Reshaping a minibinder for a Xanthomonas DUF6984 protein

The starting design is a 76-residue minibinder that has no reliably predicted position on its target, a DUF6984 domain-containing protein from Xanthomonas. All structures and outcomes here are computed predictions, untested by experiment.

Target: MNAAERSRARLREVAAVISFNLNSSHLSMGFNMRPLHAFERSLIQKVADLIPGPAGVVLRYDVDNASAVDCSSDYSKVLFIIDGYEIPPYHGQCHFPVEIRALDSDGGELTVIIYSDSNGRLFELEVIRWDGKAVIDPRRDTLDFY

Starting binder: MTEVERSVLRLIDEELPYERPWEARQMFYRLRHAHKKGRPVDPELIREFRDLMDEVAREYPGINLSDVEEFLRELQ

Each trial makes substitutions in the running best, initially the starting binder.

Problem: What does L9R+E19D do, in the binder's first helix and the following loop?

Solution: Predicted affinity is higher, and both substitutions are kept. The binder gains a defined pose, with Arg9 against target His95, while Asp19 finds no consistent partner. Arginine may suit this polar spot better than leucine, but neither substitution can be credited alone.

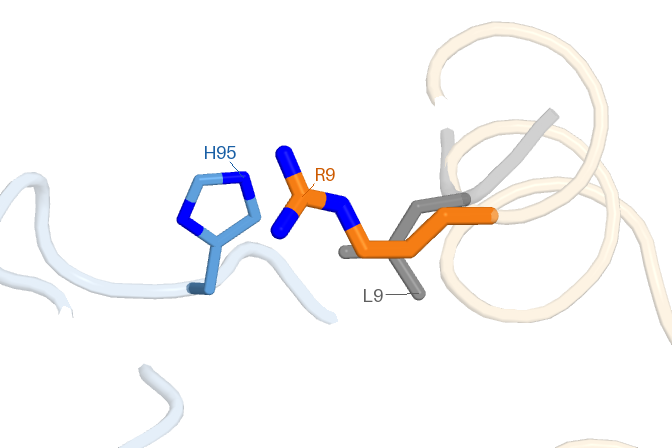
L9R beside target His95, with the old side chain gray, the new one orange and the target's residues blue. Throughout, dashed lines are the polar contacts of just the one model drawn; the text follows the consensus of the predictions, so the two can differ.

Problem: How does W22H, in the second helix, fare?

Solution: It is computed to be highly favorable and joins the running best. Trp22 rested against target Lys77 and Glu126. His22 keeps that packing and adds hydrogen bonds to target Ser76 and Glu126, so a smaller, more polar ring seems to match this patch. Binder Tyr18 also settles against target Lys77 and Glu124, and binder Gln26 gains a hydrogen bond to the backbone of target Val127.

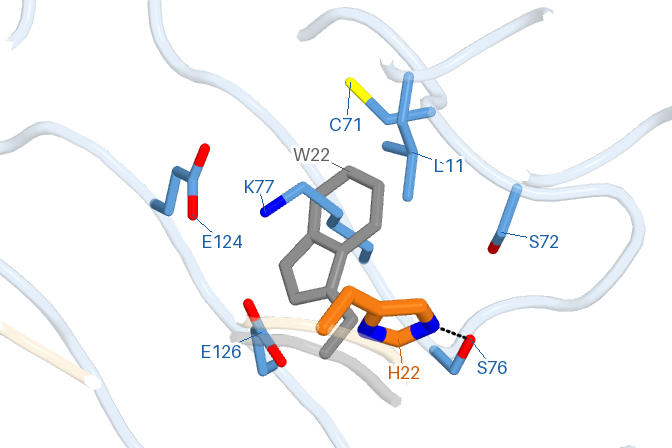
W22H near target Ser76, Lys77, Glu124 and Glu126.

Problem: What happens with Y29G, further along that helix?

Solution: Predicted affinity is much lower, so Tyr29 stays. Its ring lies against target Ile113 and Ile128, whereas the glycine variant cannot be placed reliably. Removing the side chain probably uncovers this hydrophobic patch, and glycine may also loosen the helix.

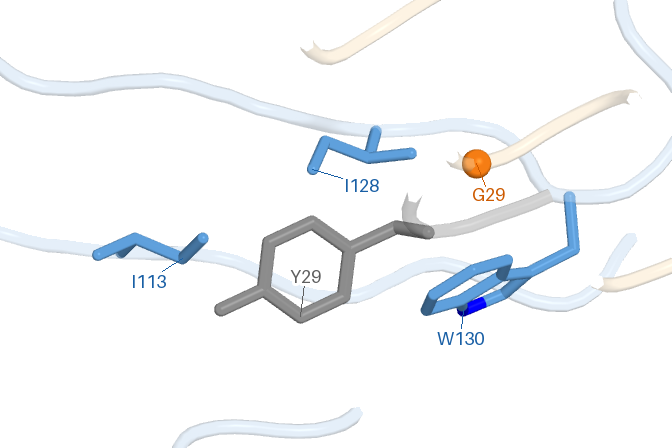
Y29G with target Ile113, Ile128 and Trp130.

Problem: What comes of D13S+P17S, in the first helix and the loop?

Solution: This is expected to be a much weaker binder and is dropped. Ser13 retains Asp13's backbone hydrogen bond with target Gln93 but loses its packing and its hydrogen bond to target Tyr115. Position 17 only grazes target Tyr90 either way. The pose shifts, breaking hydrogen bonds along the binder's second helix. Serine may be too short at 13, though losing proline's rigidity could also matter.

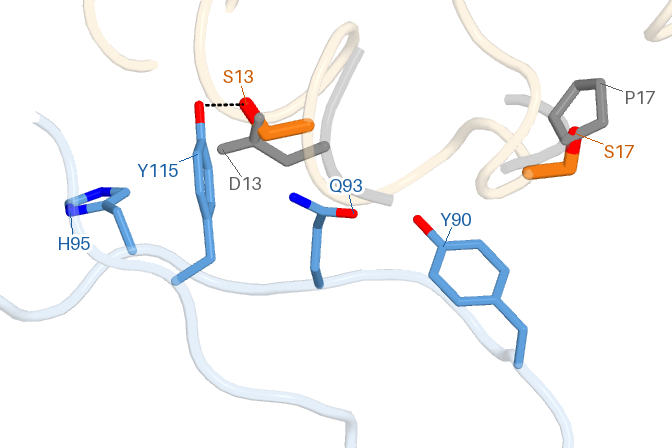
D13S+P17S with target Tyr90, Gln93, His95 and Tyr115.

Problem: How does the second helix respond to R25V+Y29V?

Solution: The pair is computed to be very unfavorable and is discarded. Arg25 makes a salt bridge with target Glu126, hydrogen-bonds to Tyr115 and lies along Ile128; Val25 merely brushes the surface. Val29 still meets target Ile128 but trades Ile113 for Thr111, and the binder moves. Short valines probably lack the reach, although their separate effects are unclear.

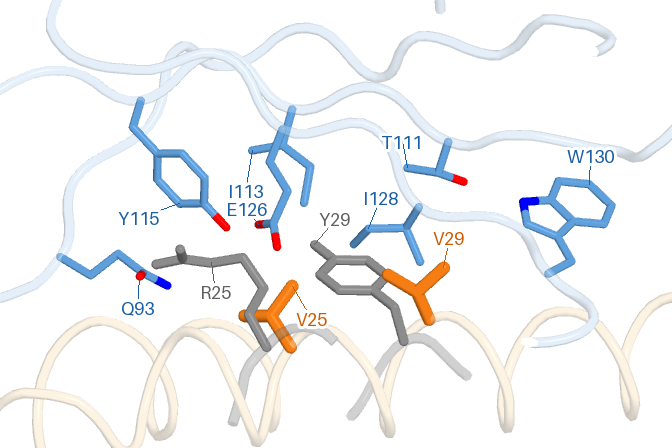
R25V+Y29V near target Thr111, Ile113, Tyr115, Glu126 and Ile128.

Problem: What does R25I do as a single substitution?

Solution: It is expected to hurt greatly, and Arg25 remains. Its links to target Tyr115 and Glu126 give way to an uncertain pose. Isoleucine, like valine, offers neither charge nor side-chain hydrogen bonding, suggesting that hydrophobic bulk is insufficient here.

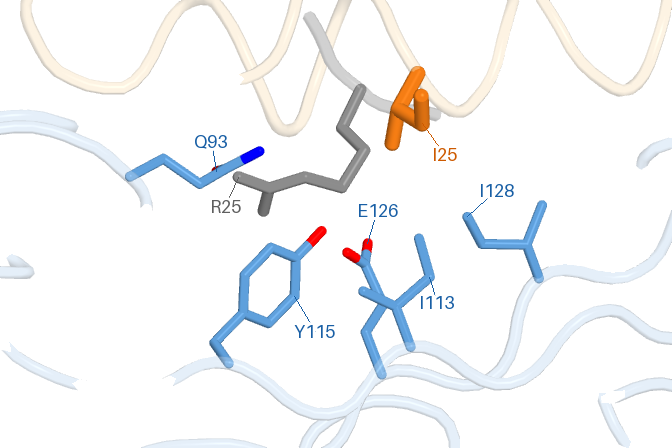
R25I with target Tyr115, Glu126 and Ile128.

Problem: What is the effect of Y18F in the loop?

Solution: Predicted affinity is far lower, so Tyr18 is retained. Tyrosine hydrogen-bonds to target Lys77 and Glu124 while nestling against Tyr90 and Phe123. Phenylalanine keeps those aromatic neighbors and meets target Leu79, but loses the hydrogen bonds. The hydroxyl appears important, and a new salt bridge from binder Arg25 to target Glu124 does not compensate.

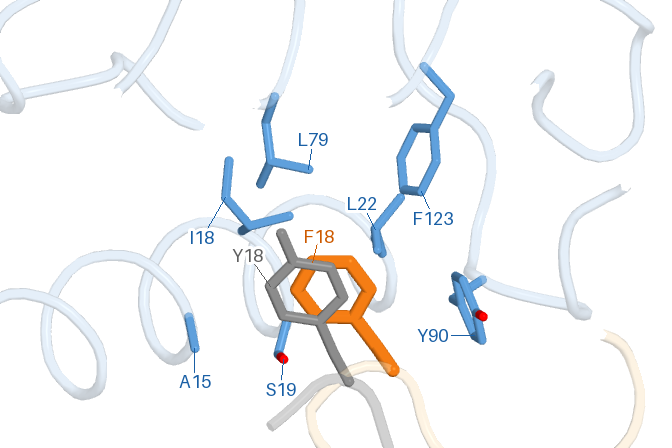
Y18F among target Leu22, Leu79, Tyr90 and Phe123.

Problem: And D19F, at the next loop position?

Solution: A much weaker binder is expected, and Asp19 stays. Aspartate only skims target Arg12 and Ala15, and phenylalanine finds no lasting contact. The pose changes, however, costing the hydrogen bonds from binder Asp13 to target Tyr115 and binder Tyr18 to target Lys77. The damage may therefore be indirect.

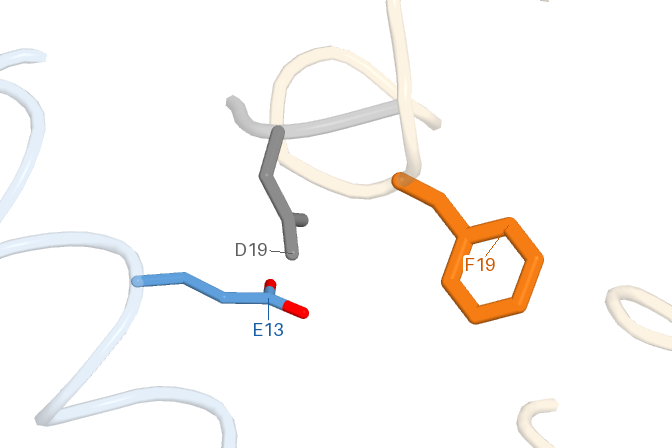
D19F near target Glu13, with the old binder laid onto the new pose.

Problem: How does L16Q, earlier in the loop, turn out?

Solution: It is computed to be strongly unfavorable and is set aside. Leu16 hardly reaches target Tyr90, yet the glutamine variant has no dependable pose. The contacts do not explain this; leucine may support the binder's own fold.

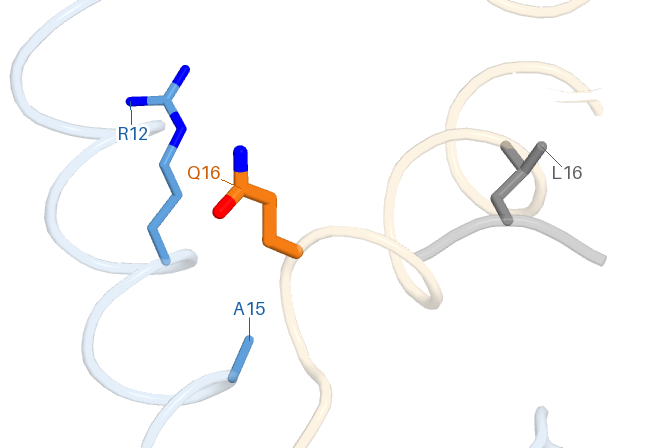
L16Q near target Arg12 and Ala15, with the variant laid onto the earlier design's pose.

Problem: What about R39K, in the loop after the second helix?

Solution: Predicted affinity is essentially unchanged, and the running best keeps Arg39. Its salt bridge to target Glu109 disappears with lysine, which has no stable partner. That bridge seems to contribute little, as is common when water competes for charged groups.

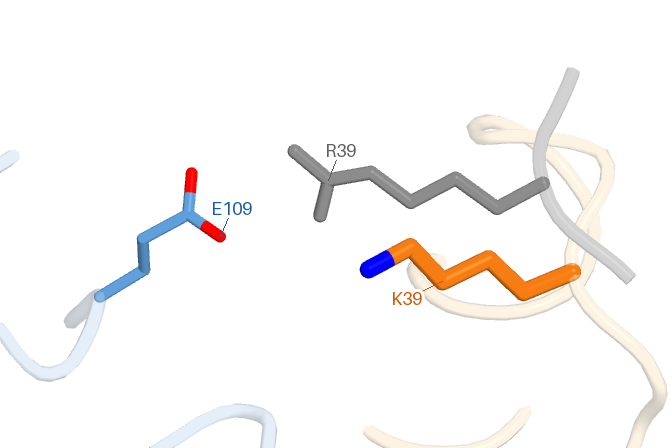
R39K beside target Glu109.

Problem: What follows from Y18W in the first loop?

Solution: It is expected to hurt, so Tyr18 stays. Tryptophan retains only the packing with target Tyr90, while binder Arg25 and Gln26 gain polar contacts elsewhere. Like phenylalanine, it loses the hydrogen bonds to target Lys77 and Glu124, again pointing to tyrosine's hydroxyl.

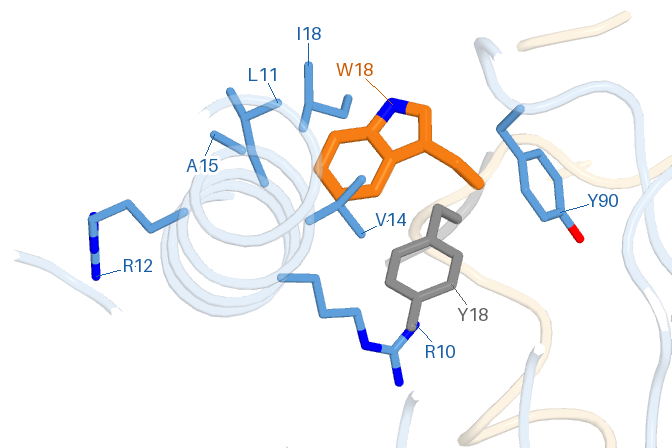
Y18W with target Leu11, Ala15, Ile18 and Tyr90.

Problem: What does D19T+Q26I do across the loop and second helix?

Solution: Predicted affinity is much lower, and neither substitution is kept. Asp19 had only glancing contacts, while Gln26 bonded to the backbone of target Val127 and leaned on Ile128. The variant's placement is unresolved, and this trial cannot apportion the loss.

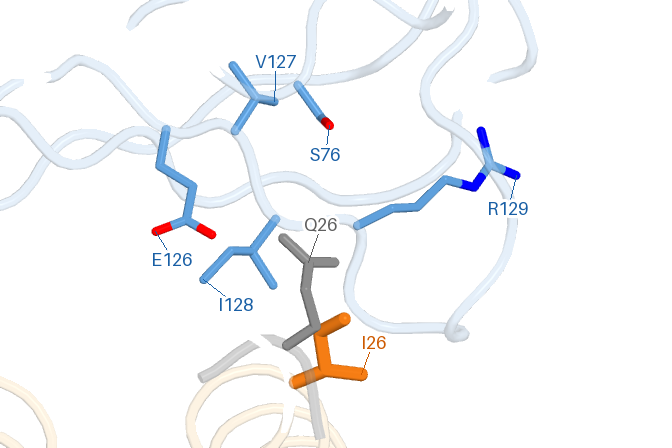
The Q26I substitution with target Glu126, Val127 and Ile128.

Problem: How does Q26I fare alone?

Solution: It is computed to be very unfavorable and is rejected. Ile26 loses the hydrogen bond to target Val127 and scarcely meets Ile128. The binder repositions, and its His33 loses hydrogen bonds to target Thr111 and Trp130. A branched, nonpolar side chain may fit poorly here, though the lost bonds need not be the cause.

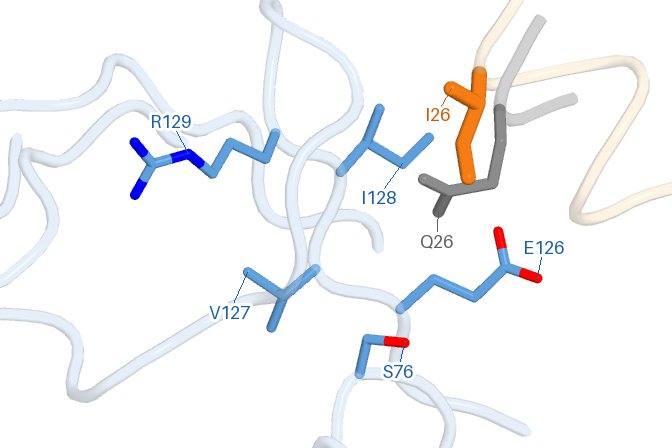
Q26I near target Ser76, Val127, Ile128 and Arg129.

Problem: What happens with R9Y in the first helix?

Solution: The variant is expected to be a far weaker binder, so Arg9 remains. Arginine both touches and hydrogen-bonds to target His95, whereas tyrosine leaves no trustworthy pose. A flexible, positive side chain seems to suit this site better than a neutral ring.

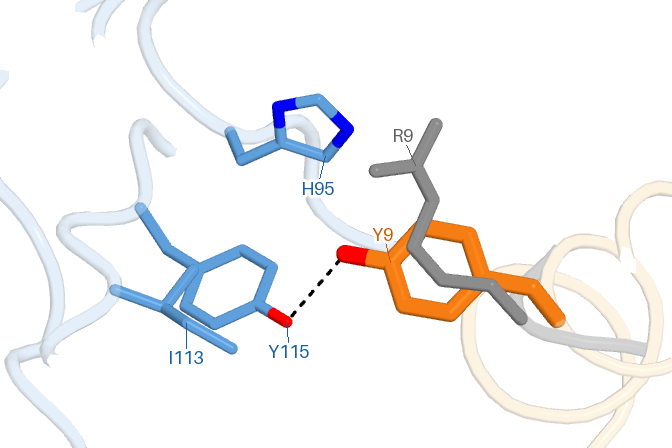
R9Y with target His95, Ile113 and Tyr115.

Problem: What is the effect of Q26K in the second helix?

Solution: It is expected to help and becomes part of the running best. Like isoleucine, lysine gives up the bond to target Val127 and only brushes Ile128, and binder His33 again loses its hydrogen bonds. This time, however, binder Arg9 gains a salt bridge with target Glu99, while binder Tyr18 touches target Ser24 and binder Asp19 hydrogen-bonds to it. Lysine's own contacts do not explain the gain, which may come from these distant adjustments.

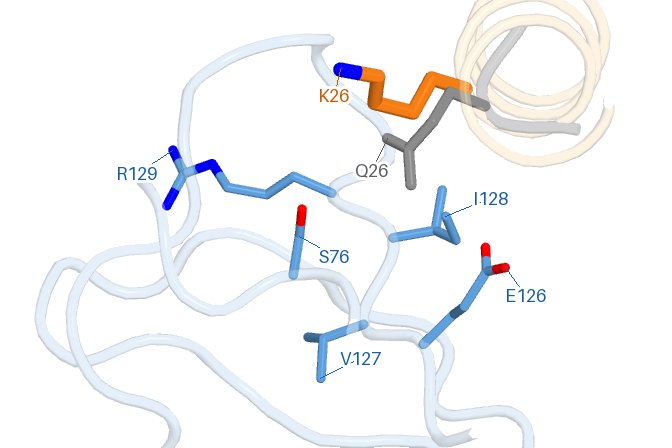
Q26K near target Glu126, Val127 and Ile128.

Problem: How does the first helix respond to D13N?

Solution: Predicted affinity is sharply lower, and Asp13 stays. Asparagine preserves the backbone hydrogen bond with target Gln93 and rests against it but, like serine, loses target Tyr115. The pose shifts, separating binder Arg9 from target Glu99. Because asparagine is about aspartate's size, the charged carboxylate is probably what matters.

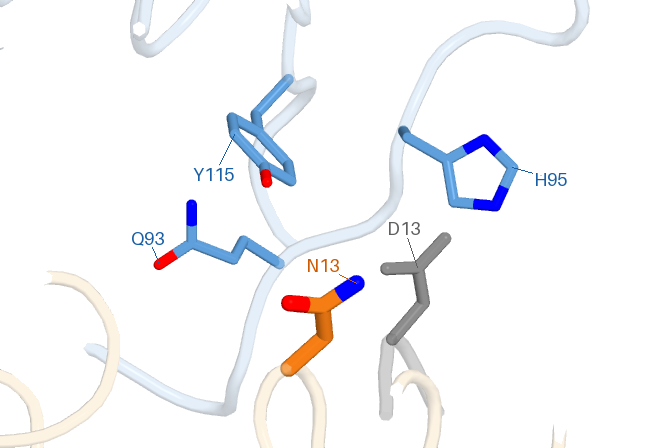
D13N with target Gln93, His95 and Tyr115.

Problem: What comes of H33L, late in the second helix?

Solution: It is computed to be unfavorable, so His33 is kept. Both side chains sit against target Trp130, leaving the difference unexplained by contacts. Histidine's flat ring may simply suit tryptophan better.

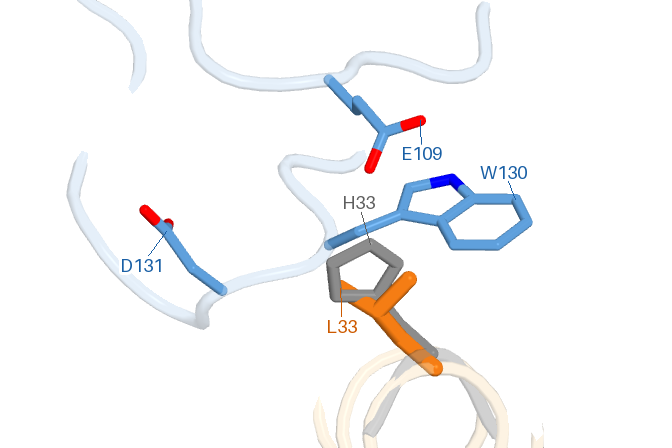
H33L beside target Glu109, Trp130 and Asp131.

Problem: What does R30E do in the same helix?

Solution: It is expected to hurt substantially and is not adopted. Either residue lies against target Asp131 and Gly132, but glutamate brings negative charge toward the aspartate, making repulsion plausible. Binder Tyr18 and Asp19 also lose their contacts with target Ser24.

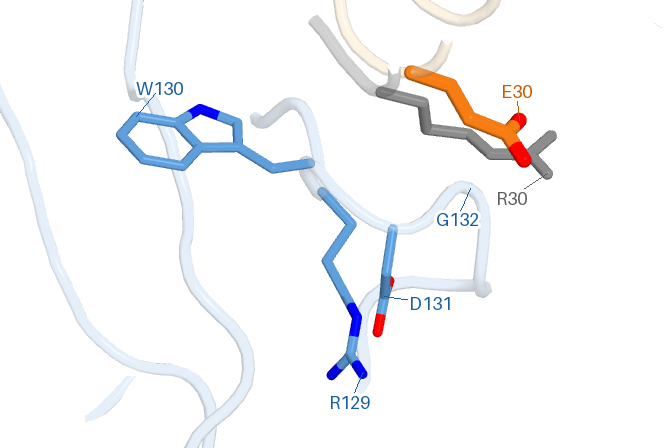
R30E with target Trp130, Asp131 and Gly132.

The overall best design carries L9R+E19D+W22H+Q26K. It has a confidently modelled interface and is expected to be a much stronger binder than the start.

Final binder: MTEVERSVRRLIDEELPYDRPHEARKMFYRLRHAHKKGRPVDPELIREFRDLMDEVAREYPGINLSDVEEFLRELQ

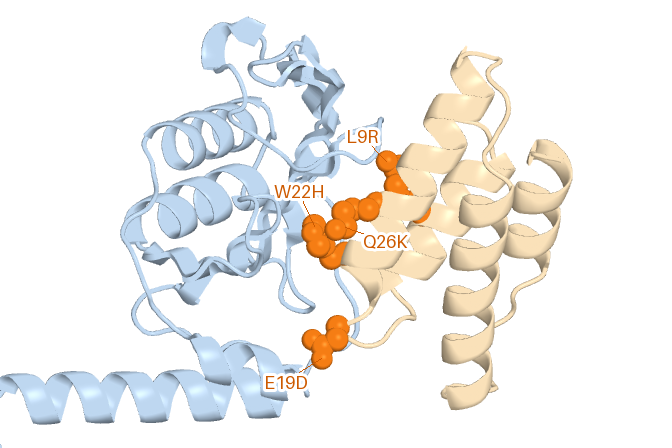
The final complex, with the target pale blue, the binder pale orange and side chains that differ from the start as orange spheres.

The predictions favor a binder that surrounds a hydrophobic contact with well-matched polar groups. On the second helix, that means a large ring at Tyr29 over target Thr111, Ile113 and Ile128, and a long, positive Arg25 reaching target Tyr115 and Glu126. The compact, polar His22 hydrogen-bonds to target Ser76 and Glu126. Arginine is preferred at 30 beside target Asp131, histidine at 33 against target Trp130, and lysine at 26 despite little direct contact.

On the first helix and loop, the predictions favor a positive Arg9 for target His95 and Glu99, a carboxylate at 13 for target Tyr115, and a small, polar Asp19 near target Ser24. Position 18 does best with tyrosine, whose ring packs while its hydroxyl can engage target Lys77 and Glu124.

They argue against stripping those polar groups, shrinking Tyr29, placing branched hydrophobic residues at 25 or 26, or putting negative charge at 30. Even lightly engaged loop positions deserve care, since glutamine at 16 and phenylalanine at 19 each greatly lower predicted affinity.